Interviewer: What surface does the binder cover on this target, a polyketide cyclase from Actinomycetes?

The target sequence: MWTVSRDVEASADAVWHVLTDLEAWPQWGPSVVRAELDGAAFELGATGRIWTPVGVPLPFAISELDQGRSWGWRVAGVPATRHGVQPRNDGSRVWMSAPAWAPGYLPVLAIALRRIEAMAAVADRDVP

The starting design, an 83-residue minibinder: SKATDEDITFEFVVEFMGFKALAELSKDPRKVFKLTHKAFKKEFRKRFPGVSKKKEKRVIKAFRKAMKKELKKVIAAKKAAGQ

Modelled complex:
């Protein structure tokens, strides 16, 4: 696994909501045009489908979940990226990992982290 | 098989999106194209050894074509930005 991270001012909770809201995935995930869950909840073993900029849509399953901390998935039956957040005294650290066979994907994940920072900052300001 | 086709599509998407991002950052996107093409062939053969030679050639050709189209966009954008 190849990992990138970013320290952000937004809270870990704000970042976690952005990471786990499928409606938000196309806004931060450059490879995701659309995402849908088969069921109602984002949970371990949840399945769904993503649409990408190229090719047919792909099935996914949430294969790892540590609530409020991290999740990972399988896409087309293959272990894919991992995603997480940890609290810090002055915000949080968000991180993502690419599969060992795809180190060239790290720039895509770096873009995603910058977008998540921006999205989580807006969400934090709007909390009552 | 359907599972193999989906796995191939996933490999394709991951490698193509990586190329797009890296070429945009690079001062020499033509070099990134050459290196990515070679790496894709090597990794595809490693990950999908049971795929027919005909299908392998078709997938690699499609990948190269997609990258060539993206390379033209990147070079044009860099020229417009004075790079």
């Amino acid at each position: 696994m190849w990992t990138v991270s970013r320290d952000v001012e937004a809270s870990a909770d704000a970042v976690w909501h952005v990471l786990t809201d499928l409606e938000a995935w196309p806004q931060w995930g450059p490879s995701v045009v659309r995402a849908e869950l088969d069921g109602a909840a984002f949970e371990l073993g949840a399945t769904g489908r993503i649409w990408t900029p190229v090719g047919v849509p792909l099935p996914f399953a949430i294969s790892e979940l540590d609530q409020g901390r991290s999740w990972g998935w399988r896409v087309a039956g293959v272990p894919a990226t991992r995603h997480g957040v940890q609290p810090r005294n002055d915000g949080s650290r968000v991180w993502m990992s690419a599969p060992a066979w795809a180190p060239g994907y790290l720039p895509v994940l770096a873009i995603a982290l910058r977008r998540i920072e921006a999205m989580a900052a807006v969400a934090d300001r709007d909390v009552p | 098989s359907k599972a193999t086709d989906e796995d191939i599509t996933f490999e394709f998407v991951v490698e193509f999106m990586g190329f797009k991002a890296l070429a945009e950052l690079s001062k020499d996107p033509r070099k990134v194209f050459k290196l990515t093409h070679k790496a894709f062939k090597k990794e595809f053969r490693k990950r999908f050894p049971g795929v027919s030679k005909k299908k392998e050639k078709r997938v690699i050709k499609a990948f190269r074509k997609a990258m060539k189209k993206e390379l033209k966009k990147v070079i044009a954008a860099k020229k417009a930005a004075g790079q």

Designer: It covers a largely nonpolar patch of loops, strands and a helix. The binder's first helix runs from the target's Leu58, Pro59 and Val78, past Val54 and Trp101, to Pro30, Pro107 and Val108. Its second helix also reaches the target's Trp101. All structures and binding effects here are computed predictions, not measurements.

Interviewer: Each round mutates the current lead, the best design so far. What does M17S do to the starting design?

Designer: Predicted affinity falls sharply. The binder's Met17, in the first helix, lies against the target's loop residues Pro30, Ser31 and Pro53. With serine, the binder has no reliable placement, perhaps because a short polar group cannot fill that space.

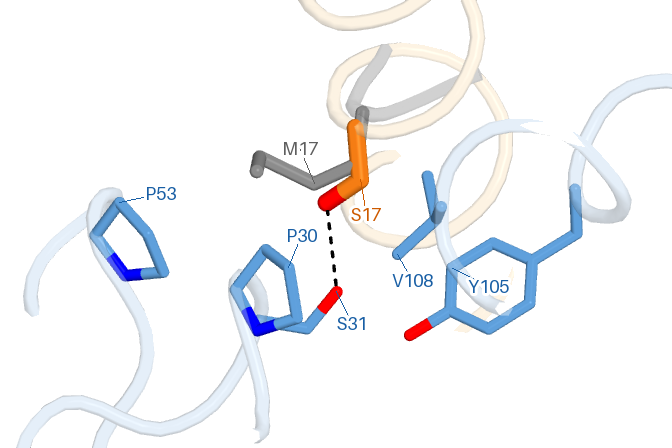
M17S beside the target's Pro30, Ser31 and Pro53, with the old side chain gray, the new one orange and target residues blue. Dashes in these pictures mark polar contacts in a single prediction; the text follows the consensus of the predictions, so the two can differ.

Interviewer: What about A21E, a turn further along?

Designer: It is strongly disfavored by the calculation. The binder's Ala21 rests on Pro107 and Val108 of the target's helix, and the variant finds no convincing bound position. Glutamate probably brings too much bulk and charge to a snug, nonpolar spot.

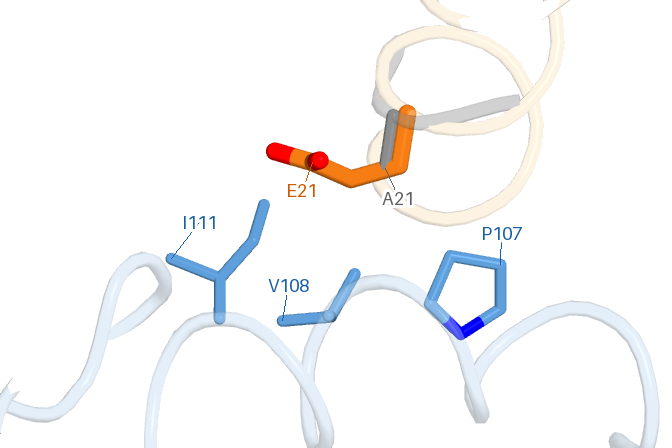
A21E, overlaid on the earlier design's pose, near the target's Pro107, Val108 and Ile111.

Interviewer: And the pair F10Y/R47V?

Designer: That variant is predicted to bind far worse. The binder's Phe10 sits among the target's Leu58, Val75, Val78, Ala80 and Trp101, while its Arg47, in the second helix, leans on the same tryptophan. Afterward the pose is uncertain. A buried hydroxyl or a shortened side chain could be responsible, and the pair cannot separate them.

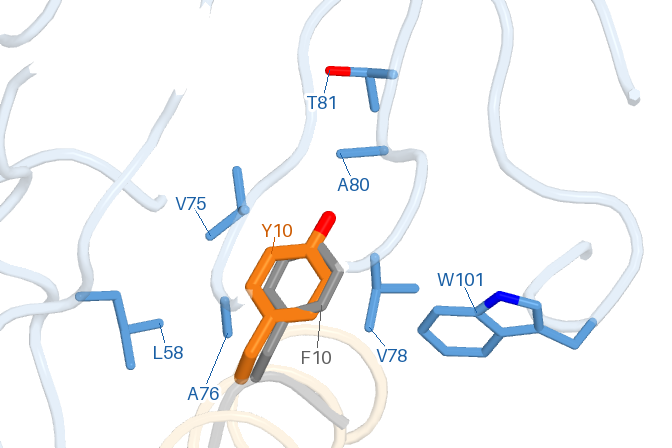
F10Y, overlaid on the earlier design's pose, among the target's Leu58, Val75, Val78, Ala80 and Trp101.

Interviewer: How does R47W fare alone?

Designer: Predicted affinity drops steeply. The arginine's contact with the target's Trp101 gives way to a complex with no dependable arrangement. Arginine is flexible and can lay its flat, charged tip on an aromatic ring, a fit that a bulky tryptophan may not reproduce.

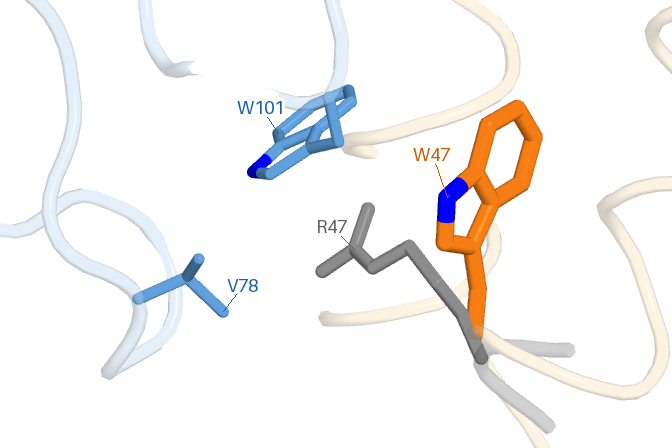
R47W, overlaid on the earlier design's pose, near the target's Val78 and Trp101.

Interviewer: And R47I?

Designer: The calculation disfavors it heavily. Isoleucine keeps no consistent contact with the target, where arginine reaches Trp101. Hydrophobicity alone seems insufficient here, and the starting design remains the current lead.

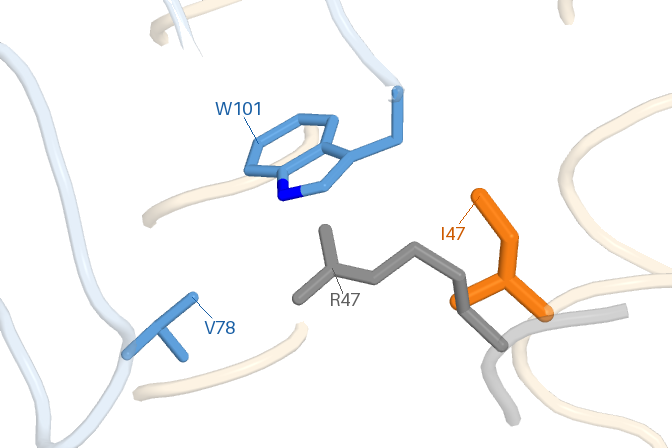
R47I, with the target's Val78 and Trp101.

Interviewer: Back in the first helix, what happens with E11F?

Designer: It is predicted to bind better and becomes the current lead. Both the old glutamate and the new phenylalanine lie against the target's Trp101. The partner is unchanged, so the likely gain is that an aromatic ring suits the tryptophan better than a carboxylate does.

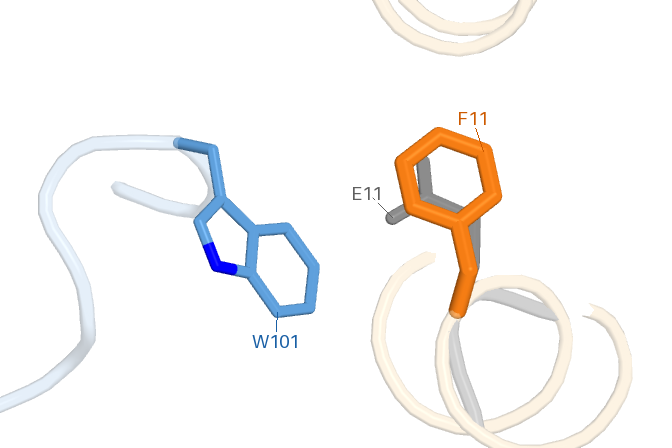
E11F beside the target's Trp101.

Interviewer: What does E15F do on top of that?

Designer: Predicted affinity rises, and this mutation is carried forward too. The binder's Glu15 only grazes the target's Trp101 and Ala102, whereas phenylalanine settles against Trp101. One helical turn from the binder's Phe11, it plausibly extends the nonpolar cover over that ring.

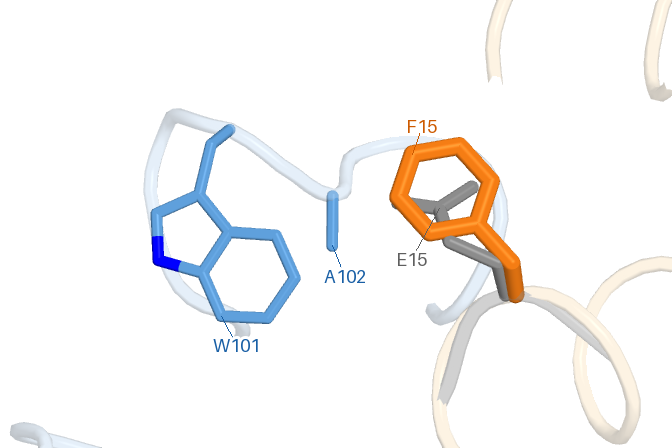
E15F near the target's Trp101 and Ala102.

Interviewer: How about F10V?

Designer: It is predicted to bind much worse. Valine retains the target's Val75 and Val78 but loses Leu58, Ala80 and Trp101. In this design, the smaller side chain apparently leaves the pocket underfilled.

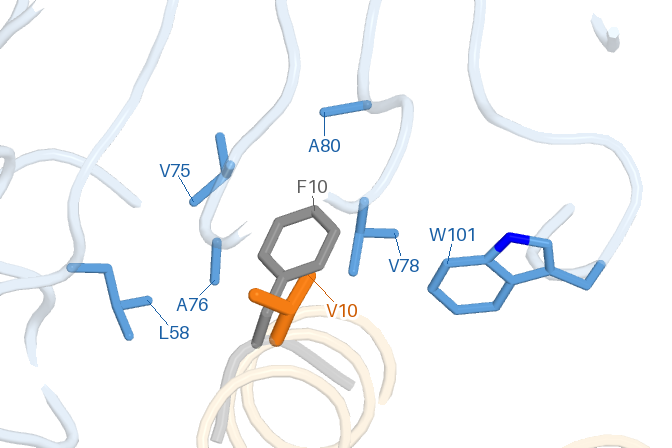
F10V among the target's Leu58, Val75, Val78, Ala80 and Trp101.

Interviewer: What comes of L22H?

Designer: Predicted binding is essentially unchanged, so the current lead stays. The binder's Leu22, late in the first helix, rests on the target's Pro107, which histidine merely brushes. That contact seems to contribute little.

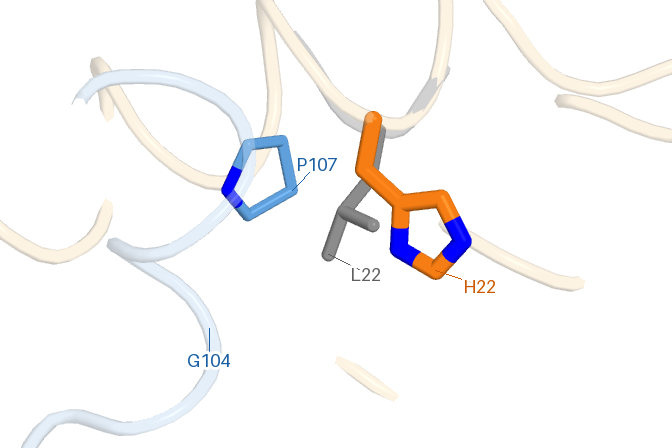
L22H beside the target's Gly104 and Pro107.

Interviewer: And G18Y/R47W?

Designer: The pair is strongly disfavored by the calculation. The binder's Gly18 lightly touches the target's Gly104, Tyr105 and Val108, and its Arg47 meets the target's Trp101. The variant has no trustworthy pose. Tyrosine may crowd the target's helix, but R47W is damaging alone, so the tyrosine's share is unknown.

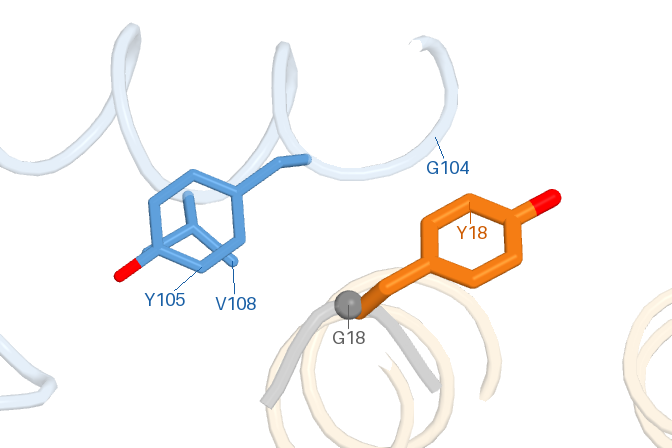
G18Y near the target's Gly104, Tyr105 and Val108.

Interviewer: What does the calculation make of M17F?

Designer: It disfavors it. Phenylalanine meets the target's Pro30, Ser31 and Pro53 just as methionine does, but elsewhere the binder's Asp7 loses the target's Val78. The stiffer ring may nudge the whole helix out of its preferred seating.

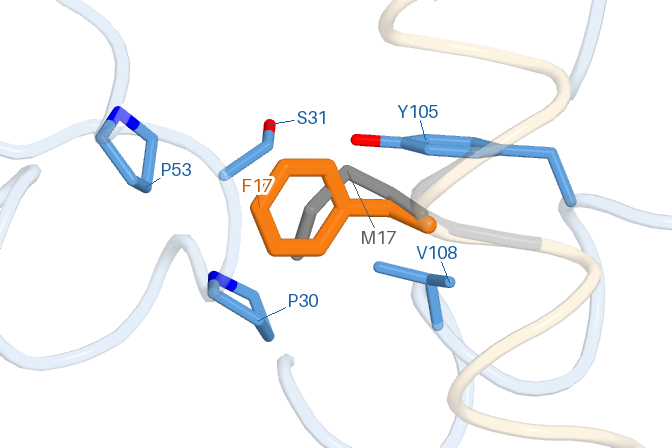
M17F with the target's Pro30, Ser31 and Pro53.

Interviewer: And V13Y, in the middle of that helix?

Designer: Predicted affinity falls a long way. The binder's Val13 fits against the target's Thr52 and Val54, which tyrosine hardly touches. The binder's Met17 also trades the target's Pro53 for Tyr105, and its Leu22 picks up the target's Gly104. This suggests that the ring is too large and displaces the helix.

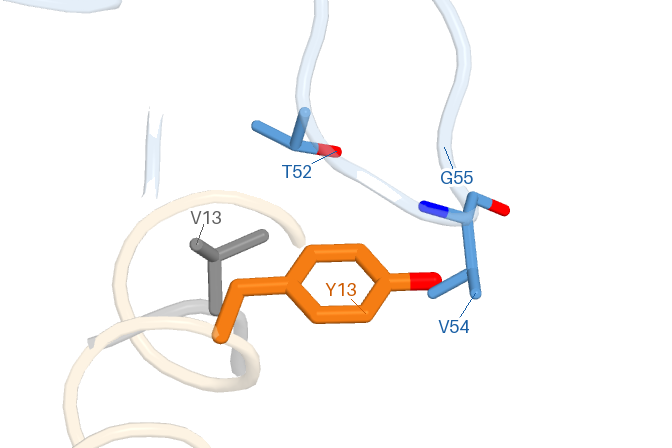
V13Y beside the target's Thr52, Val54 and Gly55.

Interviewer: How does L25K/R47K compare?

Designer: It is predicted to bind worse. At binder position 25, leucine and lysine alike only skim the target's Pro107. At position 47, lysine gives up the target's Trp101 for a faint touch on Val78. Positive charge may not be enough to replace arginine, though either mutation could carry the cost.

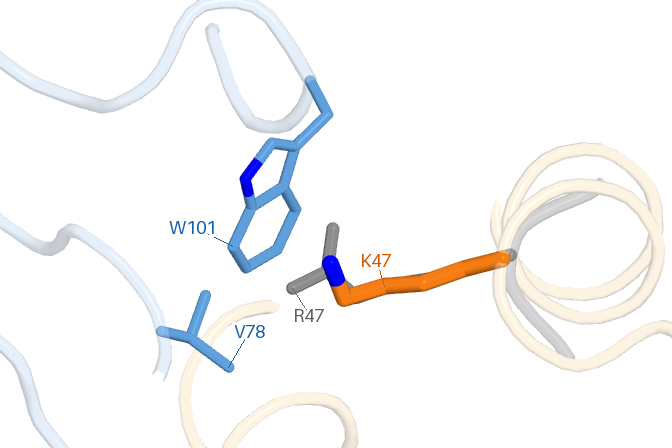
R47K near the target's Val78 and Trp101.

Interviewer: What about M17N?

Designer: There is a large fall in predicted affinity. Asparagine touches the target's Ser31 and forms a hydrogen bond with it, but loses methionine's contacts with Pro30 and Pro53. Together with serine and phenylalanine, this points to a need for flexible, nonpolar reach.

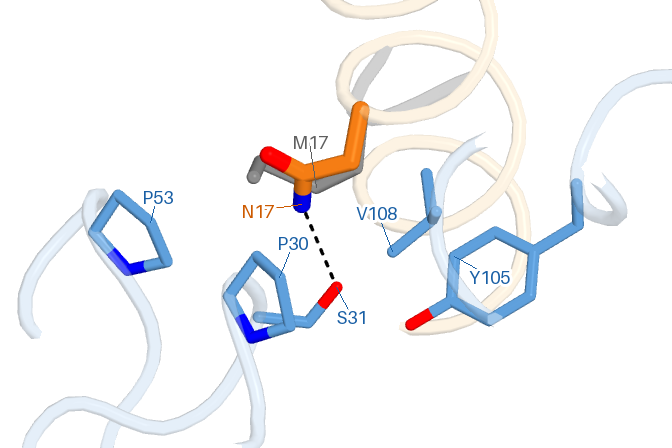
M17N with the target's Pro30, Ser31 and Pro53.

Interviewer: And D7K/L22N, toward opposite ends of the first helix?

Designer: The calculation favors the pair, which joins E11F and E15F in the current lead. Like the aspartate, the binder's Lys7 contacts the target's Val78, but it also lies against Ala76 and hydrogen-bonds to its backbone. The binder's Asn22 keeps leucine's contact with the target's Pro107 and adds a hydrogen bond to the Gly104 backbone. Either mutation could help by satisfying an exposed backbone group.

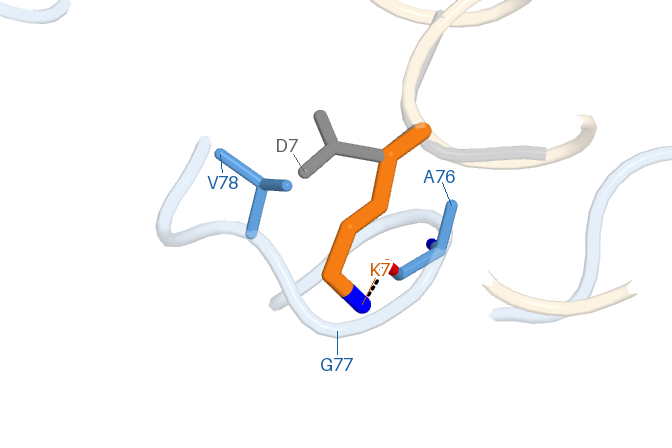
D7K beside the target's Ala76, Gly77 and Val78.

Interviewer: What happens when N22L restores the leucine?

Designer: Predicted affinity holds about level, and the current lead keeps Asn22. Leucine touches the target's Gly104 and Pro107 without the hydrogen bond, and the binder's Phe12 loses the target's Val54. Since this variant retains only D7K from the pair, the lysine probably accounts for most of that gain.

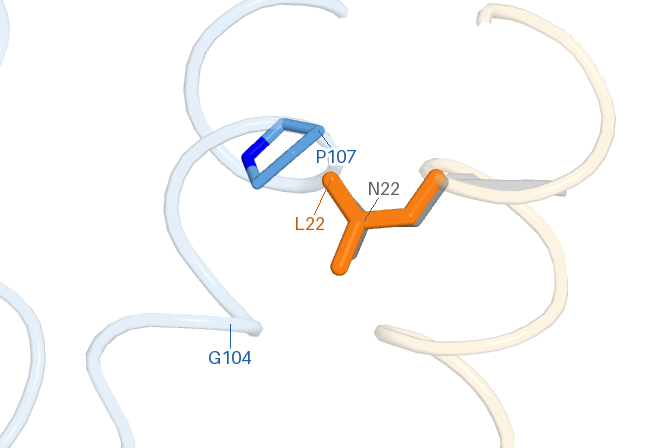
N22L with the target's Gly104 and Pro107.

Interviewer: How does G18H/R47D fare?

Designer: It is predicted to bind far worse. Histidine presses on the target's Gly104, which glycine only grazes, while aspartate loses the target's Trp101 and finds no stable partner. The binder's Lys7 also loses its hydrogen bond to the target's Ala76, and its Met17 leaves the target's Pro53. Crowding and the missing arginine may both contribute.

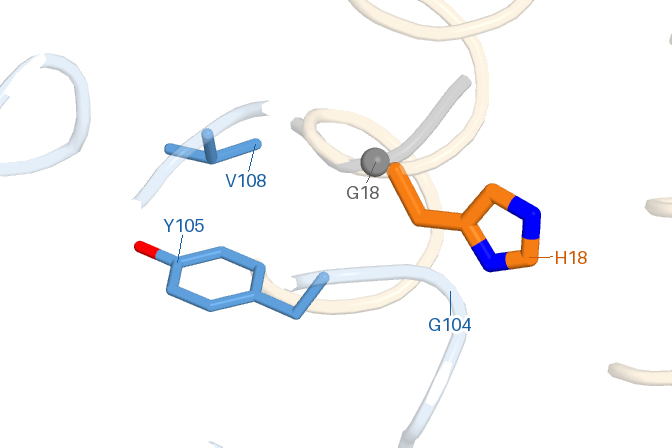
G18H near the target's Gly104, Tyr105 and Val108.

Interviewer: And F10V/F11S?

Designer: The calculation sees little difference, so the current lead stands. Valine again keeps only the target's Val75 and Val78. Serine scarcely reaches the target's Trp101, whereas the phenylalanine it replaces lies on both Trp101 and Val78. The binder's Lys7 also loses its packing against the target's Ala76. Given the earlier cost of F10V, the contacts do not explain this result.

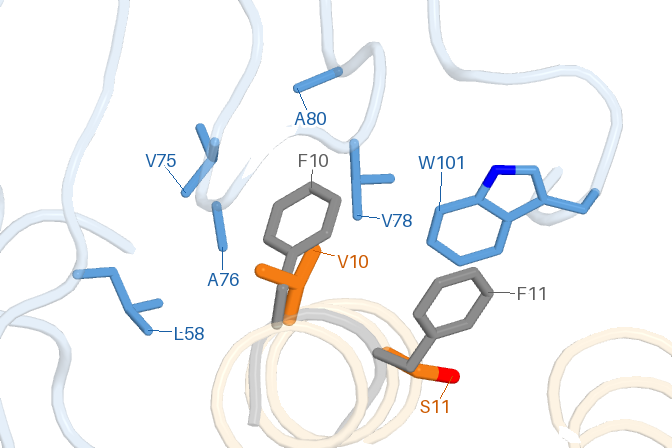
F10V/F11S among the target's Leu58, Val75, Val78 and Trp101.

Interviewer: What does F15M/F33L do?

Designer: Predicted binding stays about the same, and neither mutation is kept. Methionine lacks phenylalanine's steady contact with the target's Trp101, while binder position 33, in the second helix, has no lasting target contact with either side chain. Perhaps E15F helps partly by removing glutamate, though the paired change leaves that open.

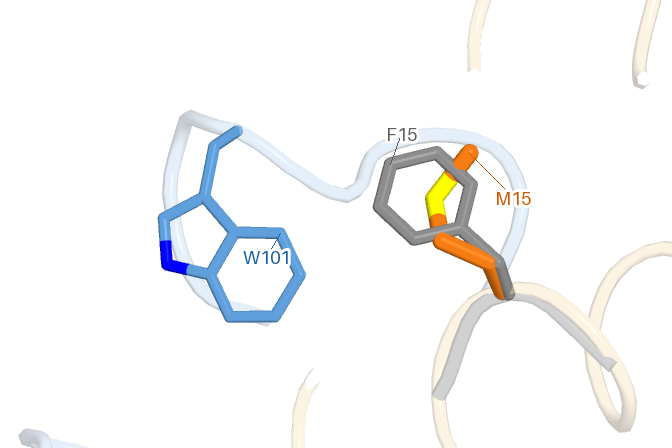
F15M beside the target's Trp101.

Interviewer: Which design ranks best overall?

Designer: The one carrying D7K/E11F/E15F/L22N. It is predicted to bind far better than the start, with a confidently modelled interface.

Its sequence: SKATDEKITFFFVVFFMGFKANAELSKDPRKVFKLTHKAFKKEFRKRFPGVSKKKEKRVIKAFRKAMKKELKKVIAAKKAAGQ

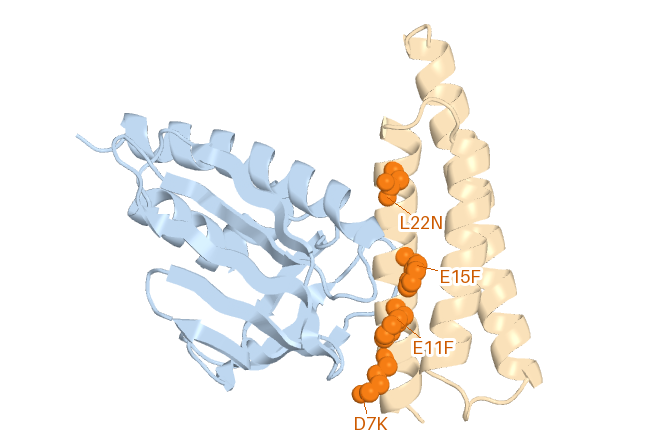
The final complex, with the target pale blue, the binder pale orange and side chains that differ from the start as orange spheres.

Interviewer: So what does this target want from a binder?

Designer: The predictions favor a closely fitted, nonpolar helix face. On the binder, that means compact Val13, small Ala21 and long, flexible Met17. Phe10 fills the pocket on the target's strands, although valine is tolerated there in one combination.

Around the target's Trp101, they favor phenylalanine over glutamate at binder positions 11 and 15, though neither ring appears indispensable, and arginine at 47, where every variant with a replacement fares worse. At the edges, they favor lysine at 7, reaching the target's backbone, while position 22 accepts several side chains.

They disfavor short polar residues or phenylalanine at 17, tyrosine at 13 and glutamate at 21. Glycine is the cautious choice at 18, since larger residues appear there only in poorly ranked variants that also lack Arg47.